# Design review: a minibinder against a Gemmatimonadota asparaginase

The target was an asparaginase from a Gemmatimonadota bacterium.

Target sequence: MARVPPRGMVSRAEHGVGPLSGPFSHGSAPVIVAESRTLTVSVHRGPVLESTHRVHAAVSDEAGRVVRCWGDPGRITLLRSAAKPFQALPLVADGAADHFGLSQEEIALCCGSHNSEEAHLAVARSILAKAELEENLLVCGPHPPLLRERDLAMAAEGVSRSAIINNCSGKHAGMLALAAFHGWPLDGYQLPGHPVQLRMRREVARWTGLAAEGMEWGVDGCGVVSFAVSVAALARATAGFAAAAGRGEPPRRVAEALTRHPFMVAGTARLCTRLMEAERGRVFAKVGAEGVYMAGDVESGLGVALKVEDGAWRAAPPALLAVLSRAGILSAAAGQALEEFAEPAVTNTLGDTVGRVVVRECS

Starting binder: MRDLLRSLIEIFERIGSSRGRIYASFFRLLLEALDRGDENGFDAYYDAFENDMKDEFQEFFAENDLSDYFDELEAALAASR

Backbone model:
Amino acid sequence: MARVPPRGMVSRAEHGVGPLSGPFSHGSAPVIVAESRTLTVSVHRGPVLESTHRVHAAVSDEAGRVVRCWGDPGRITLLRSAAKPFQALPLVADGAADHFGLSQEEIALCCGSHNSEEAHLAVARSILAKAELEENLLVCGPHPPLLRERDLAMAAEGVSRSAIINNCSGKHAGMLALAAFHGWPLDGYQLPGHPVQLRMRREVARWTGLAAEGMEWGVDGCGVVSFAVSVAALARATAGFAAAAGRGEPPRRVAEALTRHPFMVAGTARLCTRLMEAERGRVFAKVGAEGVYMAGDVESGLGVALKVEDGAWRAAPPALLAVLSRAGILSAAAGQALEEFAEPAVTNTLGDTVGRVVVRECS
Amino acid sequence: MRDLLRSLIEIFERIGSSRGRIYASFFRLLLEALDRGDENGFDAYYDAFENDMKDEFQEFFAENDLSDYFDELEAALAASR
């Protein structure tokens, strides 16, 4: 096979925007140095085991080695919203955040799957306003608030759903701001060939160490591209991101935005918010749809990723806390503060506790 | 230009790989800008291509024995300016 390096590529690389080097060998698969154990989230109603959710999880060190794993760490998953920290990094790394004067809080919302609470909407609008962009550019579409109380309050007030209310509206505002910064067209920013989505693809490939040709993709619930990687690759990417943040590299601005403004990442009653509050700046975390979760420890450089096999939302919080505890990332204080997420009660329509959710590990 | 873009879309969709479907999407964006007479949008996609995308596109064209098409695309884009 005779490959010739492209002509013309040299002039672009000389001006600082070209292929991004990452912390891991390009095109390499994560090295797994641990035996896999079984991890399940078991739902009990009284004495009866009613449901079981299998979990695939990995803990990576900063060298990109999987040092703990459960289920199949090679299982491929769409990243969904767990990719948002990587998708927000170009705002910092390319200079858009400084150019538009985006605050830490605004950067945090770009990573958020928010509850549509008033502060979330105000910050999403502020991002757009700073970039001189109109709200009607958002293509994420209307979606009910993730927080039931917020959904009910809006319905009671006769407030119509709109794109800004979508839990992804901060990410979309960030993508539009990035396009505006680069002078890219705003129309079609969600489409796979658009420069925004190509920039997102390069960032995910950079941190996972995967060759770009090896990443499949699909359309996310909000309309943008979602990339597929192994659970191990997400763990490796998260560890590399955490380690870079610990060294003061550009990921630090994103990680600090998340940990200093955890309300913007999710909101009331959400594990992402509560965990980052409880770990007081050391741990960043981001949930994705279909039971995907990532978390990084900026002091140790450990990165965690998981996929609940069947995508069940109720299983993701207990699974994450169990993996963080077993990885030595979850502090004793946070473990105590987060018991309601670690072992949620099963309740009836009267609010009575009639069962519980527990995580089980086997060899 | 339009005929070239239509051909590239068809070729890359036939390849069907992850990158092929993505690059077909880019060519579709260029073609749609031409079809609606959006000169500013077309120029912005061209600038993005030149500044950020050309190297990876050229590599993919070469991997699929399409270097002649890449040369034709470059010439057509340059002529459209």
């Amino acid at each position: 096979m005779a490959r010739v390096p492209p002509r013309g590529m040299v002039s672009r690389a000389e001006h600082g925007v070209g292929p991004l080097s990452g912390p891991f060998s390009h095109g390499s698969a994560p090295v797994i140095v641990a035996e896999s154990r079984t991890l399940t989230v078991s739902v009990h109603r009284g004495p009866v085991l009613e449901s079981t959710h299998r979990v695939h999880a990995a803990v990576s060190d900063e060298a990109g080695r999987v040092v703990r794993c459960w289920g199949d760490p090679g299982r491929i998953t769409l990243l969904r919203s767990a990719a948002k920290p990587f998708q927000a990094l170009p705002l910092v790394a390319d200079g858009a955040a400084d150019h538009f004067g985006l605050s830490q809080e605004e950067i945090a919302l770009c990573c958020g799957s928010h509850n549509s609470e008033e502060a979330h909407l105000a910050v999403a609008r502020s991002i757009l306003a700073k970039a001189e962009l109109e709200e009607n550019l958002l293509v994420c579409g209307p979606h009910p608030p993730l927080l039931r109380e917020r959904d009910l309050a809006m319905a009671a007030e006769g407030v119509s759903r709109s794109a800004i209310i979508n839990n992804c509206s901060g990410k979309h505002a960030g993508m539009l701001a990035l396009a505006a910064f680069h002078g890219w067209p705003l129309d079609g920013y969600q489409l796979p060939g658009h420069p925004v989505q190509l920039r997102m693809r390069r960032e995910v490939a950079r941190w996972t160490g995967l060759a770009a040709e090896g990443m499949e993709w699909g359309v996310d619930g909000c309309g943008v591209v979602s990339f597929a990687v192994s659970v191990a690759a997400l763990a490796r990417a998260t560890a590399g991101f955490a380690a870079a943040a610990g060294r003061g590299e550009p990921p630090r601005r994103v990680a600090e935005a998340l940990t200093r403004h955890p309300f913007m990442v999710a909101g009331t009653a959400r594990l992402c918010t509560r965990l980052m509050e409880a770990e007081r700046g050391r741990v960043f975390a981001k949930v994705g749809a279909e039971g995907v979760y990532m978390a990084g420890d900026v002091e140790s450089g450990l990165g965690v990723a998981l996929k609940v096999e069947d995508g069940a939302w109720r299983a993701a919080p207990p699974a994450l806390l169990a993996v963080l505890s077993r990885a030595g990332i979850l502090s004793a204080a946070a473990g105590q503060a987060l018991e309601e997420f670690a072992e949620p009660a099963v309740t009836n329509t009267l609010g009575d506790t009639v069962g519980r959710v527990v995580v089980r590990e086997c060899s | 230009m339009r005929d070239l873009l239509r051909s590239l879309i068809e070729i890359f969709e036939r390849i069907g790989s992850s990158r092929g479907r993505i690059y077909a999407s880019f060519f579709r964006l260029l073609l749609e800008a031409l079809d609606r007479g959006d000169e500013n949008g077309f120029d912005a996609y061209y600038d993005a291509f030149e500044n950020d995308m050309k190297d990876e596109f050229q590599e993919f064209f070469a991997e699929n024995d399409l270097s002649d098409y890449f040369d034709e695309l470059e010439a057509a884009l340059a002529a459209s300016r």

All structures and binding changes here were computed from predicted interfaces, and none was measured.

## 1. S18K

The predicted affinity of the S18K variant came out behind that of the starting design. Ser18, in the binder's second helix, had hydrogen bonded to the backbone of target Met215. Lysine kept the backbone bond to target Trp217 and lay against Met215 and Glu216, but lost the Met215 bond and formed no salt bridge. A short polar side chain probably fitted better.

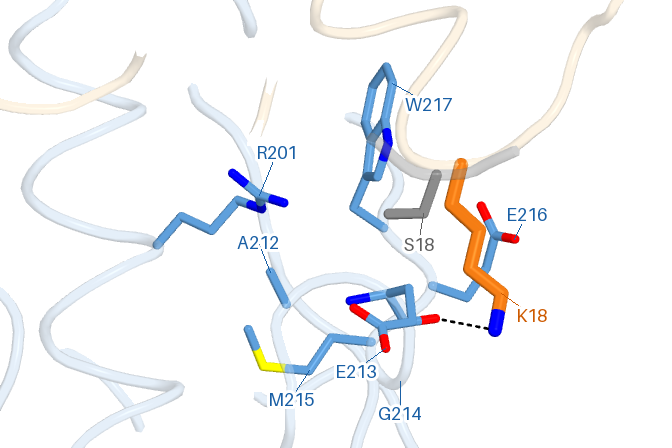
S18K beside target Met215, Glu216 and Trp217, with the old side chain gray, the new one orange and target residues blue. In every panel, a dashed line is a polar contact in that particular model; some don't hold up in repeat predictions, and the text doesn't count them.

## 2. S25T+D38N

With S25T+D38N, modelled binding deteriorated sharply. Binder Ser25 had rested against target Pro192 and hydrogen bonded to the Gly193 backbone. Threonine kept the bond but lost the proline contact, while binder loop position 38 had no steady contact either way. Threonine's extra methyl may have fitted poorly, though the substitutions were not separated.

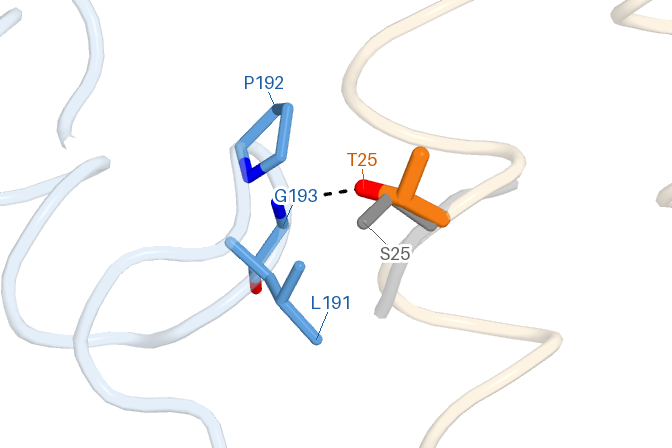
S25T near target Leu191, Pro192 and Gly193.

## 3. M53L

Introduced into the binder's third helix, M53L improved the predicted affinity, and the variant became the working design. Both side chains lay against target Leu198, but the pose shifted. Binder Ala44 gained contact with target Trp184, and binder Arg19 moved away from the like charge of target Arg201.

There were apparent costs: the Ser18 bond to Met215 disappeared, as did binder Arg21's salt bridge with target Glu216, and binder Glu56 and Glu59 approached target Glu213. Leucine, branched and less flexible than methionine, may have seated the helix well enough to outweigh these.

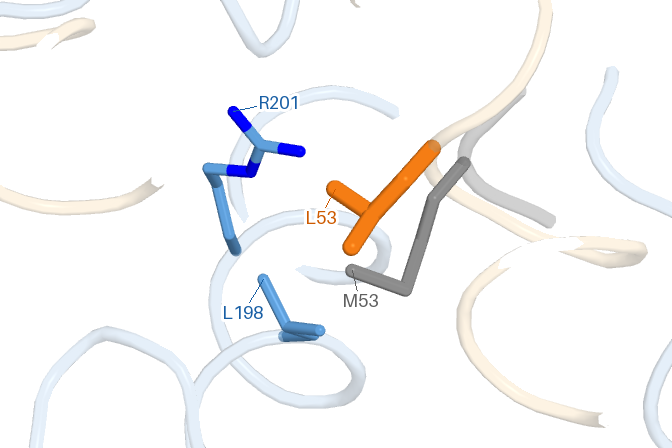
M53L near target Leu198 and Arg201, with the old binder laid onto the new pose.

## 4. F57M+A78K

The interaction made by the F57M+A78K variant gained predicted strength over the working design, and both substitutions were carried forward. Neither binder position, 57 in the third helix or 78 in the fourth, steadily touched the target before or after. The contacts did not explain the gain, and neither substitution could be credited alone.

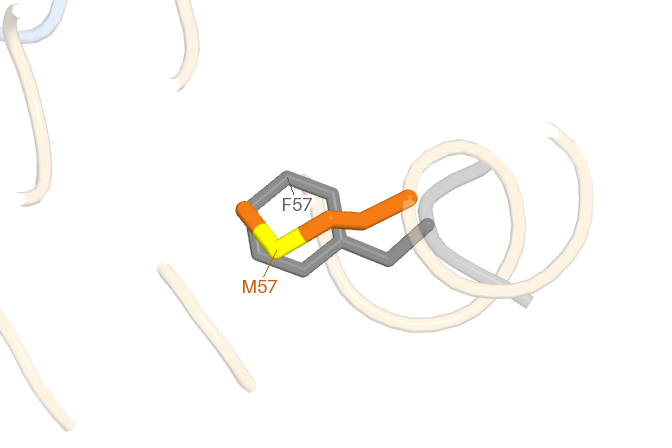
F57M, with no target residue close enough to draw.

## 5. R19Q+F26L

The computed affinity of R19Q+F26L came out about even with the working design, which was retained. Glutamine at binder position 19 lay against target Glu213 as arginine had, suggesting that the positive charge was dispensable. Leu26 only grazed target Gly193, where the larger phenylalanine had rested. Contacts appeared elsewhere, including binder Ile22 with target Arg201, without net benefit.

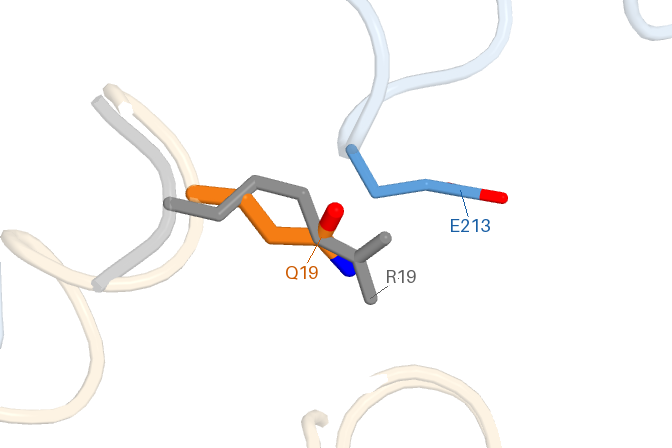
R19Q beside target Glu213.

## 6. L29I+N40L

For L29I+N40L, predicted binding deteriorated relative to the working design. Binder Leu29 had lain against target Gly193 and His194; isoleucine kept both and added Leu191. Binder position 40 made no steady contact in either form, so the contacts did not explain the loss. Isoleucine's lower helix propensity or an exposed leucine at 40 might have contributed.

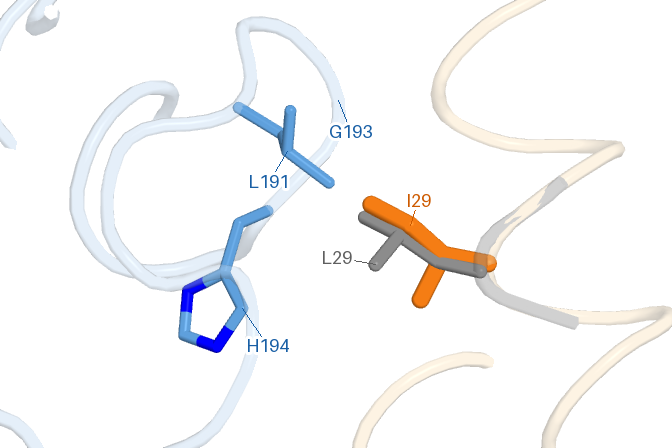
L29I near target Leu191, Gly193 and His194.

## 7. R21L+A44V

R21L+A44V roughly conserved the expected affinity and was not adopted. Binder Arg21 had lain along target Trp217, whereas the shorter leucine only brushed that ring and Pro192. Valine at binder position 44 kept alanine's contact with target Trp184 and added Pro185. Either both substitutions were tolerated, or a gain at one offset a loss at the other.

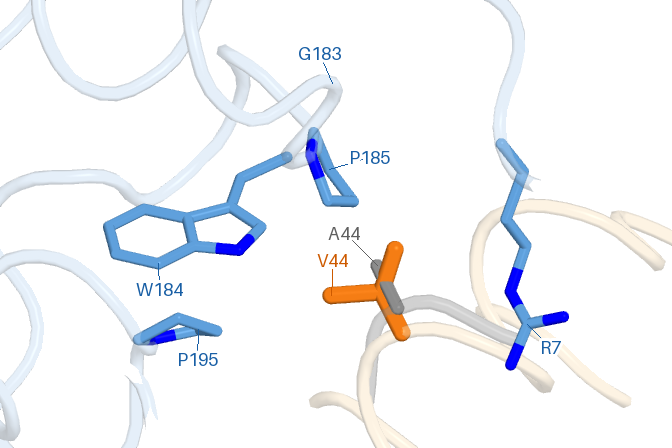
A44V near target Arg7, Trp184 and Pro185.

## 8. Q58R

The Q58R variant kept about the predicted strength of the working design, which stayed in place. Binder position 58, in the third helix, had no steady target contact as glutamine or arginine, so the added charge apparently found no partner.

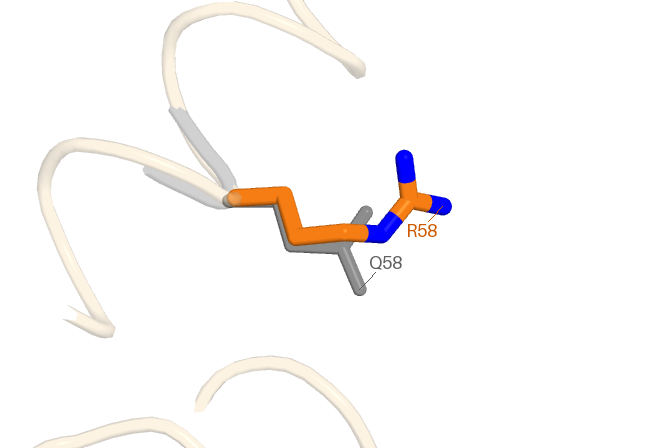
Q58R, with no target residue within drawing range.

## 9. D47N+L53G

Set against the working design, D47N+L53G came out behind in modelled affinity. Neutralizing binder Asp47 removed its salt bridge with target Arg7, and glycine at 53 gave up the hydrophobic contact with target Leu198. Glycine also tends to destabilize helices. Some starting contacts returned, including the bridge from binder Arg21 to target Glu216, but did not compensate. Either substitution could have caused the decline.

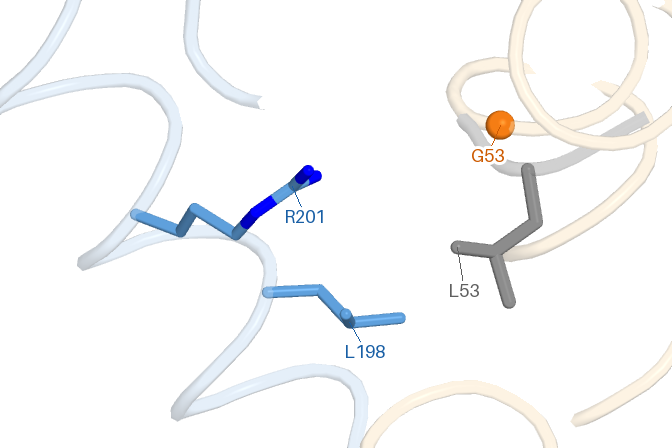
L53G near target Leu198 and Arg201.

## 10. A44D+N51D

With A44D+N51D, predicted binding deteriorated severely. Binder Asp44 kept alanine's contact with target Trp184, added Pro185 and formed a salt bridge with Arg7. Binder position 51 exchanged a faint contact with target Arg12 for one with His15.

The contacts alone suggested no such loss. A carboxylate against tryptophan and proline may have been costly to strip of water, and both new acids joined an already acidic binder helix. Their effects were not separated.

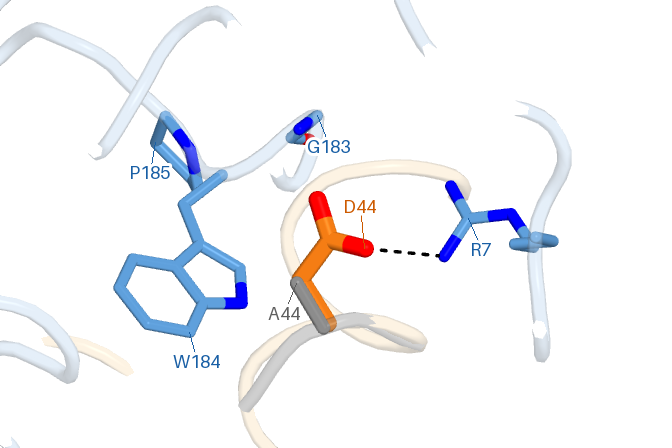
A44D near target Arg7, Trp184 and Pro185.

## 11. S25G+F26I

S25G+F26I compromised the computed affinity. Glycine at binder position 25 lost serine's hydrogen bond to target Gly193 and retained only faint contact with it and Pro192. Isoleucine at 26 rested against Gly193 as phenylalanine had. The missing serine was the likelier cause, though this pair could not prove it.

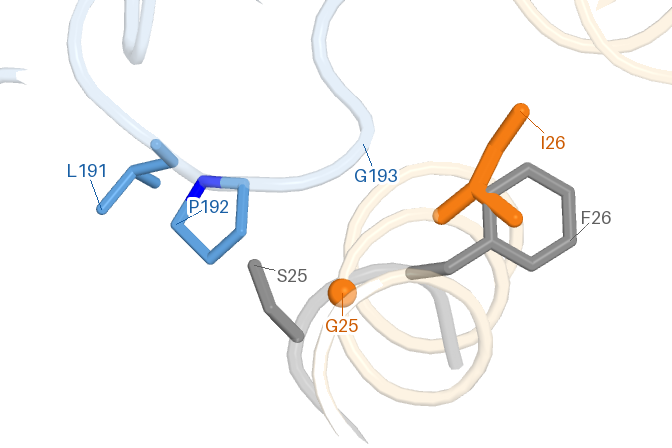
S25G+F26I near target Leu191, Pro192 and Gly193.

## 12. I22K

The I22K variant lost predicted strength against the working design. Binder Ile22 had lain against target Pro192 and Trp217. Lysine kept the proline contact, lost the tryptophan and brought a positive charge close to target Arg201. Binder Arg19 and Arg21 also lost their contacts with target Glu213 and Trp217, respectively. A cation seemed ill suited to a hydrophobic patch bordered by arginine.

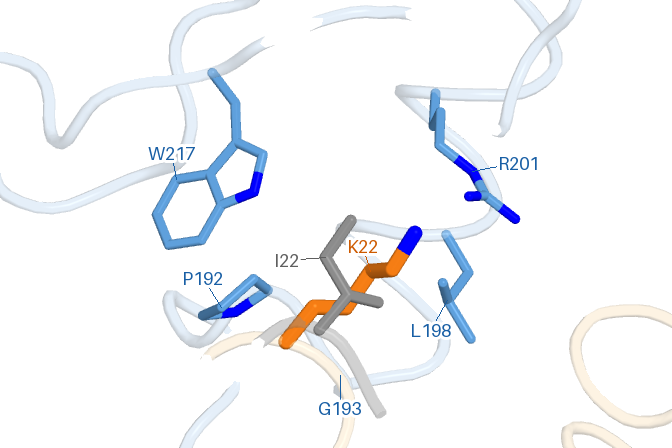
I22K near target Pro192, Leu198, Arg201 and Trp217.

## 13. S25N+E56R

The predicted affinity of S25N+E56R came out far behind the working design. The variant could not be placed reliably on the target, so its contacts were unknown. It replaced binder Ser25, which had fitted against target Pro192 and Gly193, and binder Glu56, which had formed a salt bridge with target Arg201. Asparagine may have been too bulky, and arginine may have repelled Arg201 despite the nearby target Glu213.

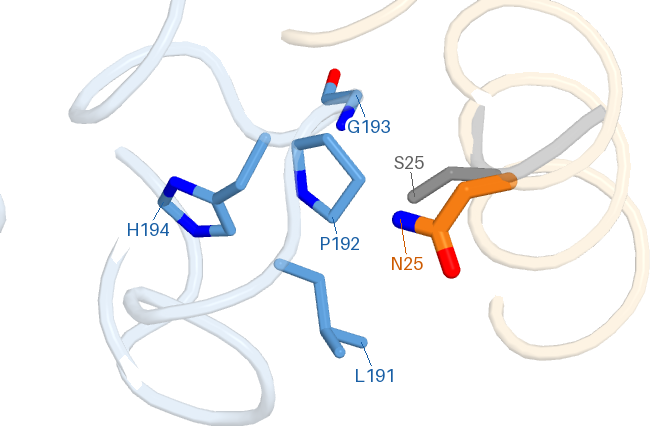
S25N near target Pro192, Gly193 and His194, with the variant laid onto the earlier design's pose.

## 14. N40R

For N40R, modelled binding persisted essentially unchanged, and the working design was kept. Neither asparagine nor arginine at this position in the binder's third helix made steady target contact. That tolerance did not establish whether leucine had been harmless in step 6.

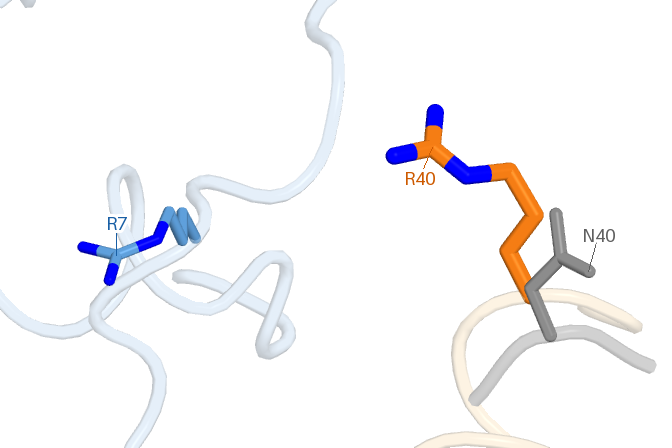
N40R, shown with target Arg7.

## 15. G20S

Introduced into the binder's second helix, G20S left the expected affinity about the same and was not carried forward. Neither residue steadily touched the target. Binder Ser18 gained contact with target Glu216, but this had appeared in several other variants without bringing improvement.

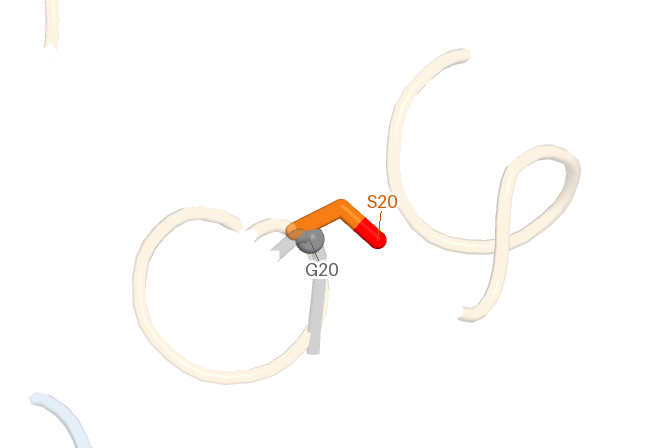
G20S, with no target residue near enough to show.

## 16. F26L

The F26L variant kept roughly the predicted strength of the working design and was not adopted. As in step 5, leucine made only slight contact with target Gly193, where binder Phe26 had rested. Tested alone, it suggested that the aromatic ring contributed little that leucine could not supply.

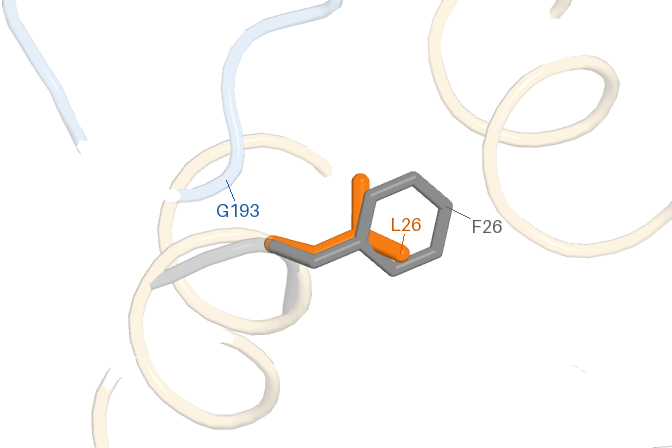
F26L beside target Gly193.

## The final design and what the target favors

The best design carried M53L+F57M+A78K. It was predicted to bind better than the start, with a confidently modelled interface.

Final binder: MRDLLRSLIEIFERIGSSRGRIYASFFRLLLEALDRGDENGFDAYYDAFENDLKDEMQEFFAENDLSDYFDELEAALKASR

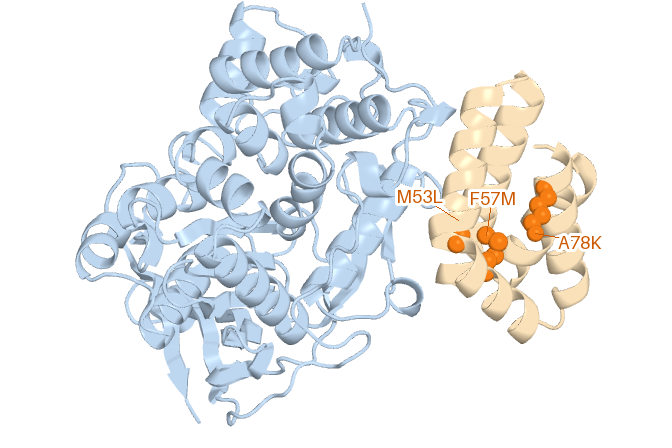
The final complex, with the target pale blue, the binder pale orange and side chains differing from the start as orange spheres.

On the binder's second helix, the predictions favored a hydrophobic residue at 22, against target Pro192 and Trp217, and serine at 18, hydrogen bonded to target Glu216 and Trp217. Lysine fared worse at both. They also favored keeping the small Ser25 against target Pro192 and Gly193: every variant that replaced it fared worse, although each carried another substitution. Binder Leu29, against target Gly193 and His194, was best left alone on limited evidence, while position 26 accepted leucine.

On the third helix, the predictions favored leucine at 53 against target Leu198, the only improvement traced to a single substitution. Paired substitutions suggested keeping a small nonpolar residue at 44 beside target Trp184, and acids at 47 and 56 facing target Arg7 and Arg201. Binder Tyr45, against target Pro185 and Pro195, and Asp43, paired with Arg7, also formed part of the interface but were never varied. Binder Met57 and Lys78 were favored together, for reasons the contacts did not reveal.

Overall, the predictions favored avoiding charge against the hydrophobic patches, positive residues near target Arg201, and glycine in place of side chains that touched the target. Added contacts, even a salt bridge, did not reliably improve predicted binding.